User: An asparagine in one of the target's loops is hydrogen-bonded by oppositely charged side chains of a nanobody. The target is an acyl-CoA thioesterase from Oceanobacillus.

Target sequence: MNGHYTEITVQPDDIDSLNHMNNIVYIQYLEKARFEWYDQIGLSLETLMSKGQALVLRNLEVSYINEARLGDTLKIKTSPFKRGKTSYTLKQIIYNQKNEILTEAETVTVMIDLEKRKSIPLIADITKYFE

Starting nanobody: QVQLVESGGGLVQAGGTLKLSCAASGSTSGIREMAWYRQAPGKQRELVASILNTGITNYADSVKGRFTISKDNAENTLYLRMNSLKPEDTAVYYCKAAWSEGGILGSYWGQGTQVTVSS

Folding the sequences together gives this model.
């Protein structure tokens, strides 16, 4: 229901030779933020695995809007956006310390049965945050 | 190229209302975000509000509940409705467009419009 905020400080290793944050680094920070959202909602990936279930990222769309710079303090908001029977969509927005939007992203995640390797309905622990 | 022209600034009493406009022209299809910034004398330029093409809005804490950003996509015109104005809102207000084509990011700025709020 509510968004989760992840705080990141842009490190020297995140910056390429053109003084820009590497496009892949944005994706890595977006992933970190999604795992923090799982923690916030009490979703244990280990428990899913013990039941033969997993969450698989099916689609990632990223729009780079403004640049991040060395030393920026980033806040990544991760929010439930919409869901289907077997999948859900999260919206993520990266802001800098001046409250400027740097990046907008959308991910589609599918719940699967590990043995049969097919999609299965989402569990209530997830769906209750999408409505 | 994108051109941004602001209008609607002026002198207003505290508690009053103003509506700023920013007309965008030129190669506007690459715009992904439009925003209002302001700069008071002796201070750094700061974000006031922004709106993404997707309709997501973002506001500075100091203006939440008082200012409303909106965009007319058919006219490529950005608006800022400012209610309950305070003397500390006095600044030059700038329109900005975040622009992208072929993976290259850039921004365009208007020349600014003065807003003066008297006590």
């Amino acid at each position: 229901m509510n968004g989760h905020y992840t705080e990141i400080t842009v490190q020297p290793d995140d910056i390429d030779s053109l003084n820009h944050m590497n496009n892949i680094v944005y994706i890595q920070y977006l992933e970190k933020a999604r795992f923090e959202w799982y923690d916030q909602i009490g979703l244990s990936l280990e428990t899913l695995m013990s039941k033969g279930q997993a969450l698989v990222l099916r689609n990632l769309e990223v729009s780079y809007i403004n640049e991040a710079r060395l030393g920026d303090t980033l806040k990544i908001k991760t929010s439930p956006f919409k869901r289907g029977k077997t999948s859900y969509t999260l919206k993520q927005i990266i802001y800098n310390q001046k409250n400027e939007i740097l990046t907008e992203a959308e991910t589609v995640t599918v719940m699967i049965d590990l043995e049969k390797r097919k999609s299965i309905p989402l569990i209530a622990d997830i769906t209750k945050y999408f409505e | 190229q994108v051109q941004l022209v602001e209008s609607g600034g002026g002198l207003v009493q505290a508690g009053g209302t103003l509506k700023l406009s920013c007309a965008a022209s030129g190669s506007t299809s690459g715009i992904r975000e439009m925003a209002w910034y302001r700069q008071a004398p002796g201070k750094q330029r700061e974000l006031v509000a922004s709106i993404l093409n997707t309709g997501i809005t973002n506001y500075a804490d100091s203006v939440k509940g008082r200012f409303t950003i909106s965009k007319d996509n058919a006219e490529n015109t950005l608006y800022l409705r400012m209610n309950s104005l305070k003397p500390e809102d006095t600044a030059v207000y700038y329109c900005k467009a975040a622009w992208s084509e072929g993976g290259i990011l850039g921004s365009y700025w208007g020349q600014g419009t003065q807003v003066t709020v008297s006590s």

Numbering each chain sequentially, with no antibody scheme, how do they meet?

Reply: The structures and outcomes here are all computed, and none is a laboratory measurement. That asparagine is the target's Asn66, contacted from CDR1 and CDR3. CDR2 lies against the target's strand residues Lys91, Ile93 and Glu104 and its loop residues Asn99 and Ile101, while the binder's framework meets target Glu100.

User: What does K96R+A98P do in CDR3?

Reply: The binder's Lys96 hydrogen-bonds to target Asn66, and its Ala98 grazes target Ile65 and Asn66. The pair is expected to hurt, and the variant has no reliable placement. Arginine's bulk or proline's rigid backbone could be responsible.

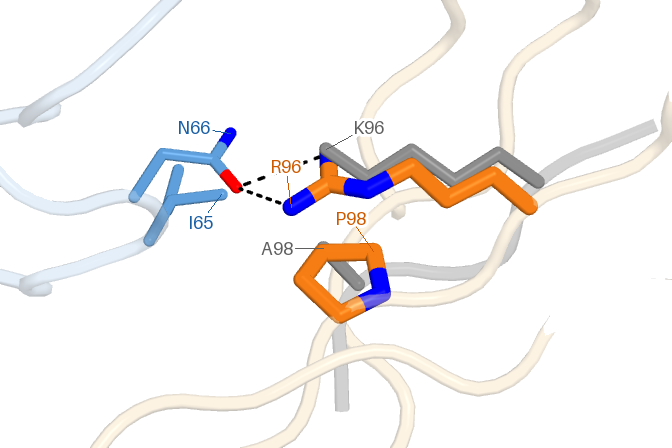
K96R+A98P beside target Ile65 and Asn66, with old side chains in gray, new ones in orange and target residues in blue. Here and below, any dashes link polar atoms that lie close in one sampled model; only those that persist from model to model count as bonds in the text.

User: And A98T+L105Y?

Reply: Along with Ala98, this replaces the binder's Leu105, which rests against target Tyr64 and Glu67. Together they are expected to hurt. The pose becomes uncertain, and neither enlarged side chain can be singled out.

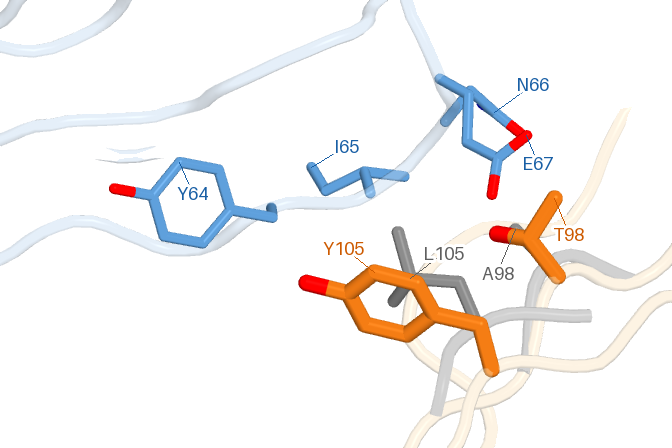
A98T+L105Y with target Tyr64, Ile65, Asn66 and Glu67.

User: What about I56Y in CDR2?

Reply: The binder's Ile56 lies against target Lys91 and Ile93. Tyrosine is expected to hurt here, and with no dependable pose, the contacts cannot say why.

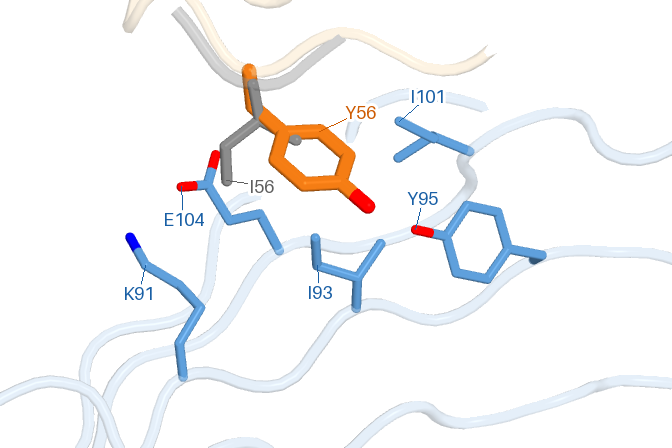
I56Y near target Lys91, Ile93 and Tyr95.

User: How does E33R fare?

Reply: Glu33, in the binder's CDR1, touches target Ile65 and hydrogen-bonds to Asn66. Reversing its charge is expected to hurt badly, and no clear binding mode emerges. Arginine cannot accept a hydrogen bond as a carboxylate does, which may matter to Asn66.

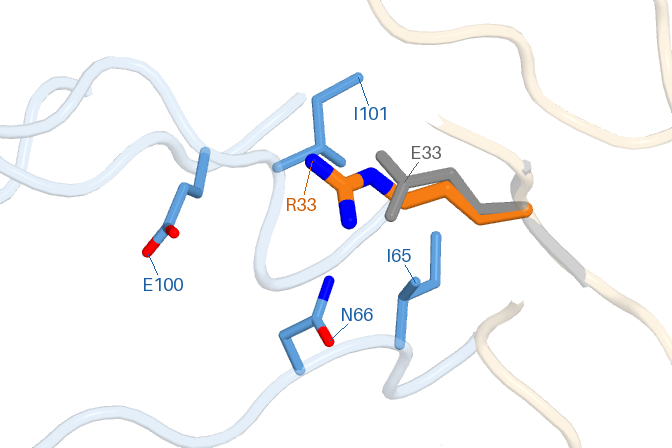
E33R beside target Ile65 and Asn66.

User: What happens with L52V+L105K?

Reply: The binder's Leu52, in CDR2, nestles among target Ile65, Ile101 and Glu104, while its Leu105 meets target Tyr64 and Glu67. This variant is expected to hurt a great deal and has no settled pose. Valine may be too short for its hydrophobic patch, though the lysine could share the blame.

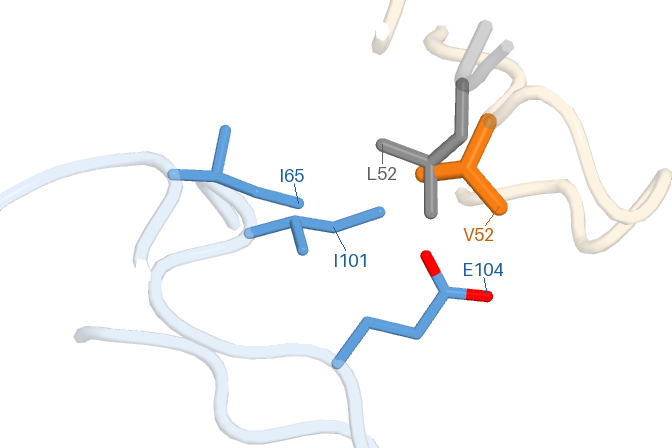
L52V with target Ile65, Ile101 and Glu104.

User: And I56T?

Reply: This puts a smaller, polar residue where the binder's Ile56 contacts target Lys91 and Ile93. It is expected to hurt. The placement is unreliable, perhaps because threonine offers Ile93 less nonpolar surface.

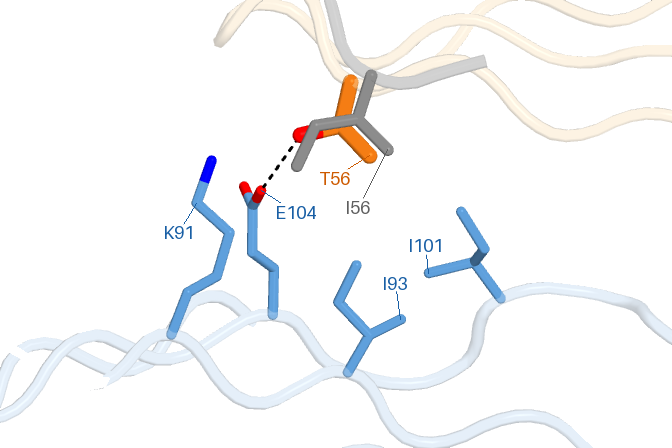
I56T near target Lys91 and Ile93.

User: What about E33A+G106K?

Reply: The binder's Glu33 engages target Ile65 and Asn66, whereas Gly106, in CDR3, has no lasting contact. The combination is expected to hurt severely, leaving the pose unresolved. Losing the carboxylate would fit the E33R result, but alanine is not tested alone.

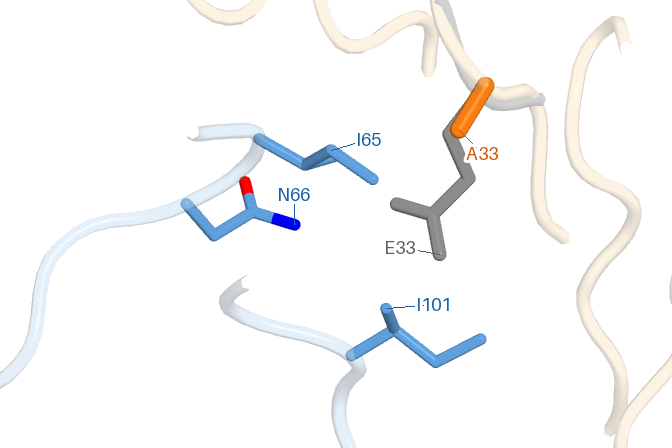
E33A beside target Ile65 and Asn66.

User: What does T54S do?

Reply: Thr54, in the binder's CDR2, both presses against target Glu104 and hydrogen-bonds to it. Serine is expected to help, and this becomes the best design so far. The hydrogen bond stays while the packing goes, suggesting that the hydroxyl is the useful part and sits more easily without the methyl.

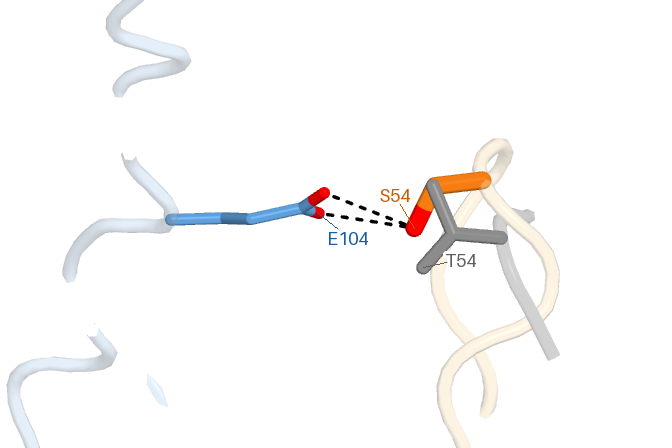
T54S with target Glu104.

User: With Ser54 carried forward, how does I56Y fare?

Reply: The binder's Ile56 now touches target Glu104 as well as Lys91 and Ile93. Against the best design so far, tyrosine is expected to hurt. The pose shifts, with the ring lying on target Ile93 and Ile101 and its hydroxyl bonding to target Tyr95. Those plausible contacts do not account for the setback.

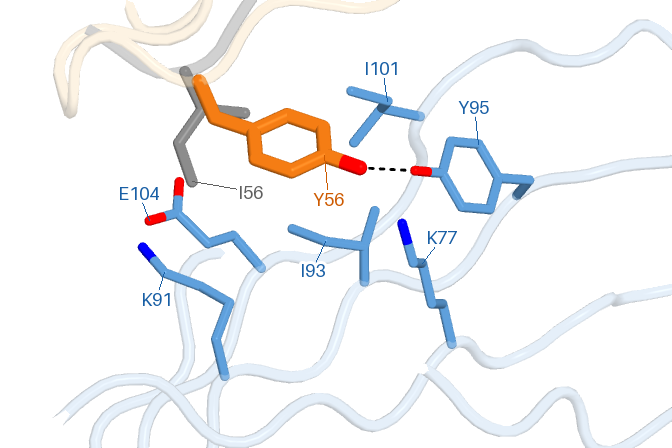
I56Y among target Lys91, Ile93, Tyr95, Ile101 and Glu104.

User: And L52R?

Reply: The binder's Leu52 sits against target Ile65, Ile101 and Glu104. Arginine is expected to hurt greatly, and the nanobody finds no convincing position. Although Glu104 might seem a good partner, a long, charged side chain probably fits poorly beside the isoleucines.

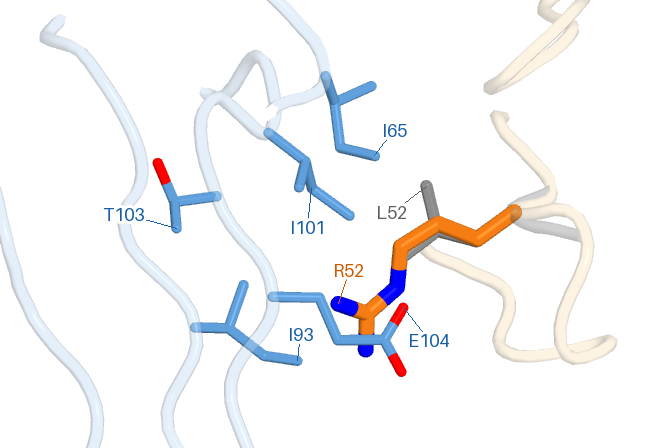
L52R near target Ile65, Ile101 and Glu104.

User: What about S54T+I56G?

Reply: The binder's Ser54 bonds to target Glu104, and its Ile56 covers target Lys91, Ile93 and Glu104. Restoring threonine while removing that side chain is expected to hurt. The nanobody docks differently, with Thr54 brushing target Gln28 and Gly56 making no stable contact. Threonine is already the less favored residue, and glycine may remove an anchor.

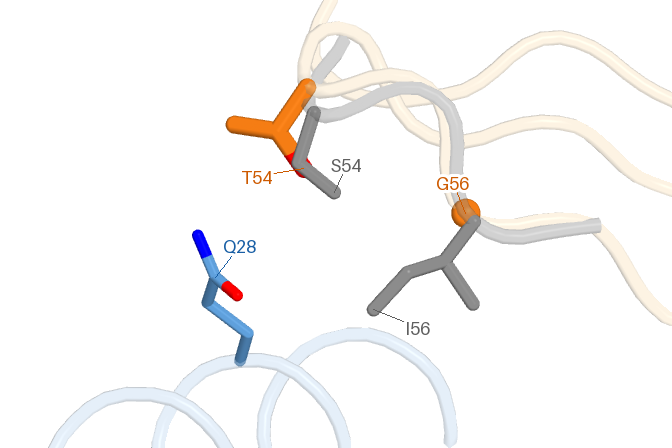
S54T+I56G with target Gln28.

User: What does K96R do alone?

Reply: The binder's Lys96 donates a hydrogen bond to target Asn66. Even this conservative substitution is expected to hurt. Arginine keeps the bond, so the contacts leave the difference unexplained.

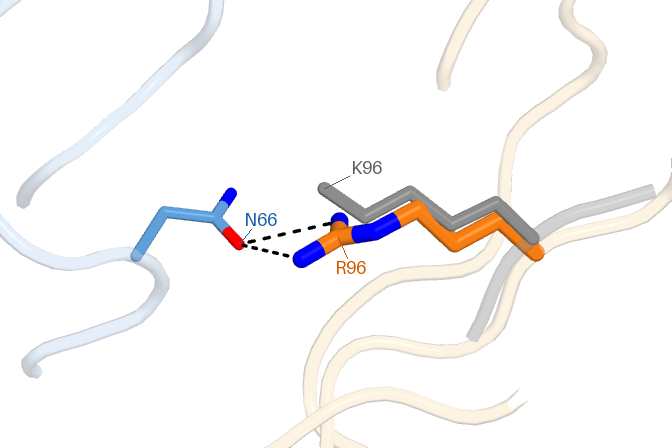
K96R beside target Asn66.

User: And S54G?

Reply: The binder's Ser54 offers its hydroxyl to target Glu104. Glycine is expected to hurt sharply, with no trustworthy pose. Since serine and threonine can both make that bond, the missing hydroxyl is a likely cause, although a looser backbone could contribute.

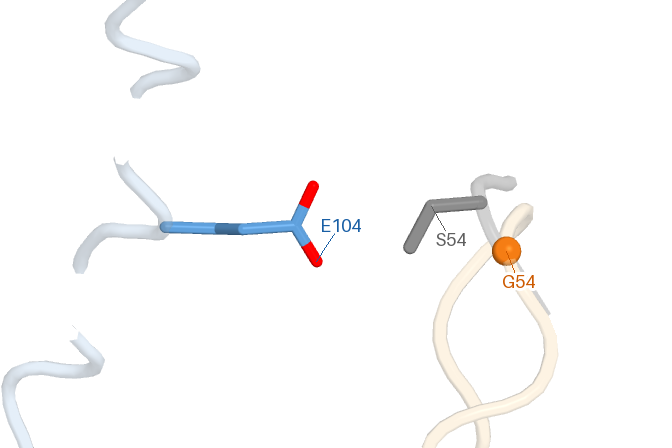
S54G with target Glu104.

User: How does L105W fare?

Reply: In the best design so far, the binder's Leu105 lies on target Tyr64, Asn66 and Glu67. Tryptophan is expected to make little difference and is not kept. It touches the same residues, so there seems to be room for bulk but no reward.

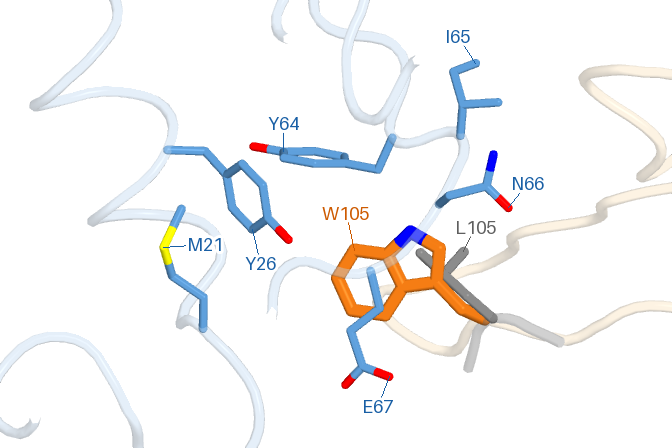
L105W near target Tyr64, Asn66 and Glu67.

User: And L105P?

Reply: This alters the same binder leucine over target Tyr64, Asn66 and Glu67. Predicted binding is about unchanged, and leucine stays. Proline reaches only Glu67, which suggests that broad packing here adds little.

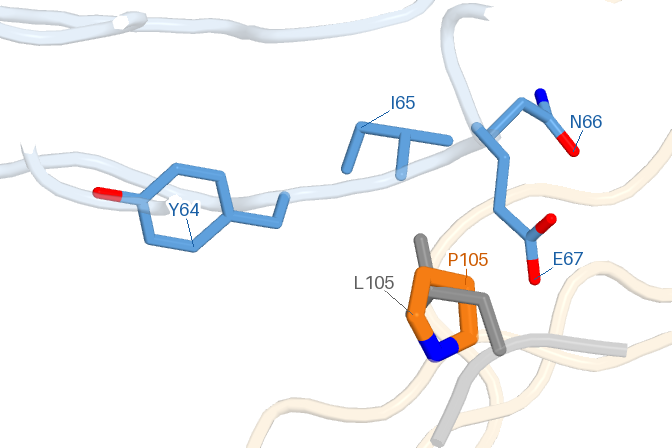
L105P near target Tyr64, Asn66 and Glu67.

User: What happens with R32Y+L52I?

Reply: Arg32, in the binder's CDR1, leans on target Ile65, and its Leu52 contacts target Ile65, Ile101 and Glu104. Changing both is expected to hurt heavily, and the pose is left in doubt. Isoleucine branches closer to the backbone than leucine and may fit badly, but the tyrosine could equally be responsible.

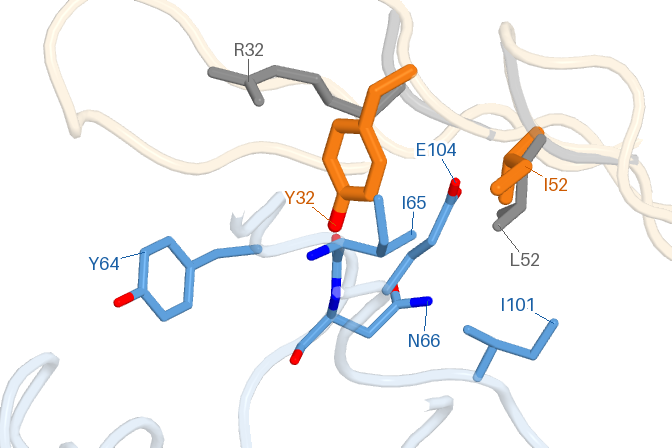
R32Y+L52I with target Ile65, Ile101 and Glu104.

User: What about I56Y+G106K?

Reply: The binder's Ile56 rests on target Lys91, Ile93 and Glu104, and its Gly106 has no persistent partner. This pair is expected to help greatly and becomes the best design so far. Tyr56 lies on target Ile93 and Ile101 and hydrogen-bonds to target Tyr95, while Lys106 makes no lasting contact.

The unfavorable I56Y variant with Ser54 has those same tyrosine contacts and differs only at binder position 106. The lysine therefore makes the difference in this setting, though the contacts do not show how. It might restrict the shape of CDR3.

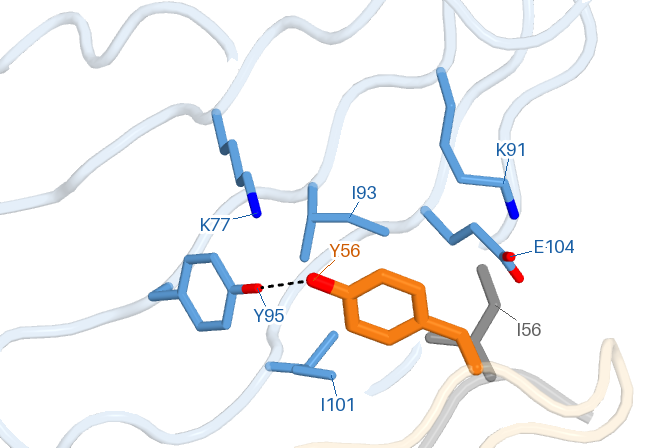
I56Y among target Lys91, Ile93, Tyr95, Ile101 and Glu104.

User: Building on that, what does N53K+A98N do?

Reply: Asn53, in the binder's CDR2, has no regular target contact, and its Ala98 only skims target Ile65 and Asn66. The substitutions are expected to hurt. The nanobody adopts another pose, with Asn98 against target Phe35 and Lys53 still unpartnered. A larger residue at 98 might crowd the original site, but the two effects cannot be separated.

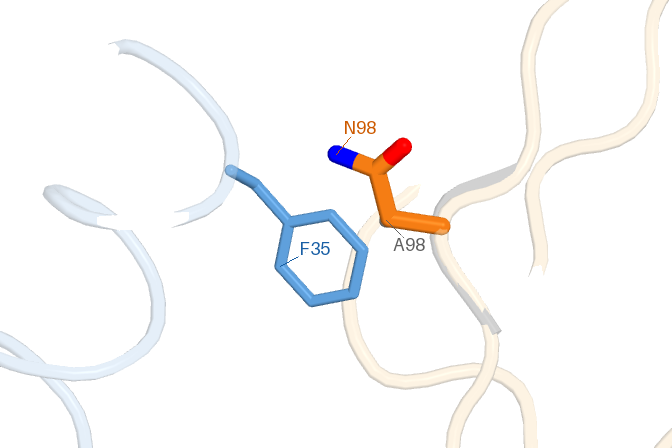
A98N with target Phe35.

User: Which design comes out best overall?

Reply: The one carrying T54S+I56Y+G106K. Its predicted binding is far better than the start's, though the modelled interface is only moderately confident.

Final nanobody: QVQLVESGGGLVQAGGTLKLSCAASGSTSGIREMAWYRQAPGKQRELVASILNSGYTNYADSVKGRFTISKDNAENTLYLRMNSLKPEDTAVYYCKAAWSEGGILKSYWGQGTQVTVSS

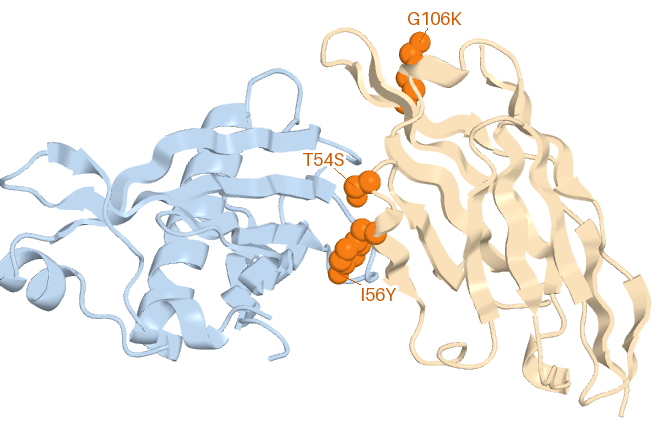
The whole final complex, with the target in pale blue, the binder in pale orange and side chains that differ from the start as orange spheres.

User: What does this target want from a binder?

Reply: The predictions favor keeping the binder's Glu33 and Lys96 on target Asn66, a small hydroxyl at binder position 54 for target Glu104, and Leu52 against target Ile101. They favor Tyr56 over target Ile93, Ile101 and Tyr95, but only when accompanied by Lys106, which is never tested alone.

The binder's Tyr37 and Leu47 meet target Glu100, and its Asn58 and Tyr59 backbone bond to target Asn99. These contacts persist in the final design, but no variant tests them. Binder position 105 is permissive, taking tryptophan or proline about as well as leucine.

The predictions argue against arginine at binder positions 33, 52 or 96, glycine at 54 and threonine at 56. Every variant replacing Leu52 or Ala98 also fares worse, although the evidence for Ala98 comes entirely from paired substitutions.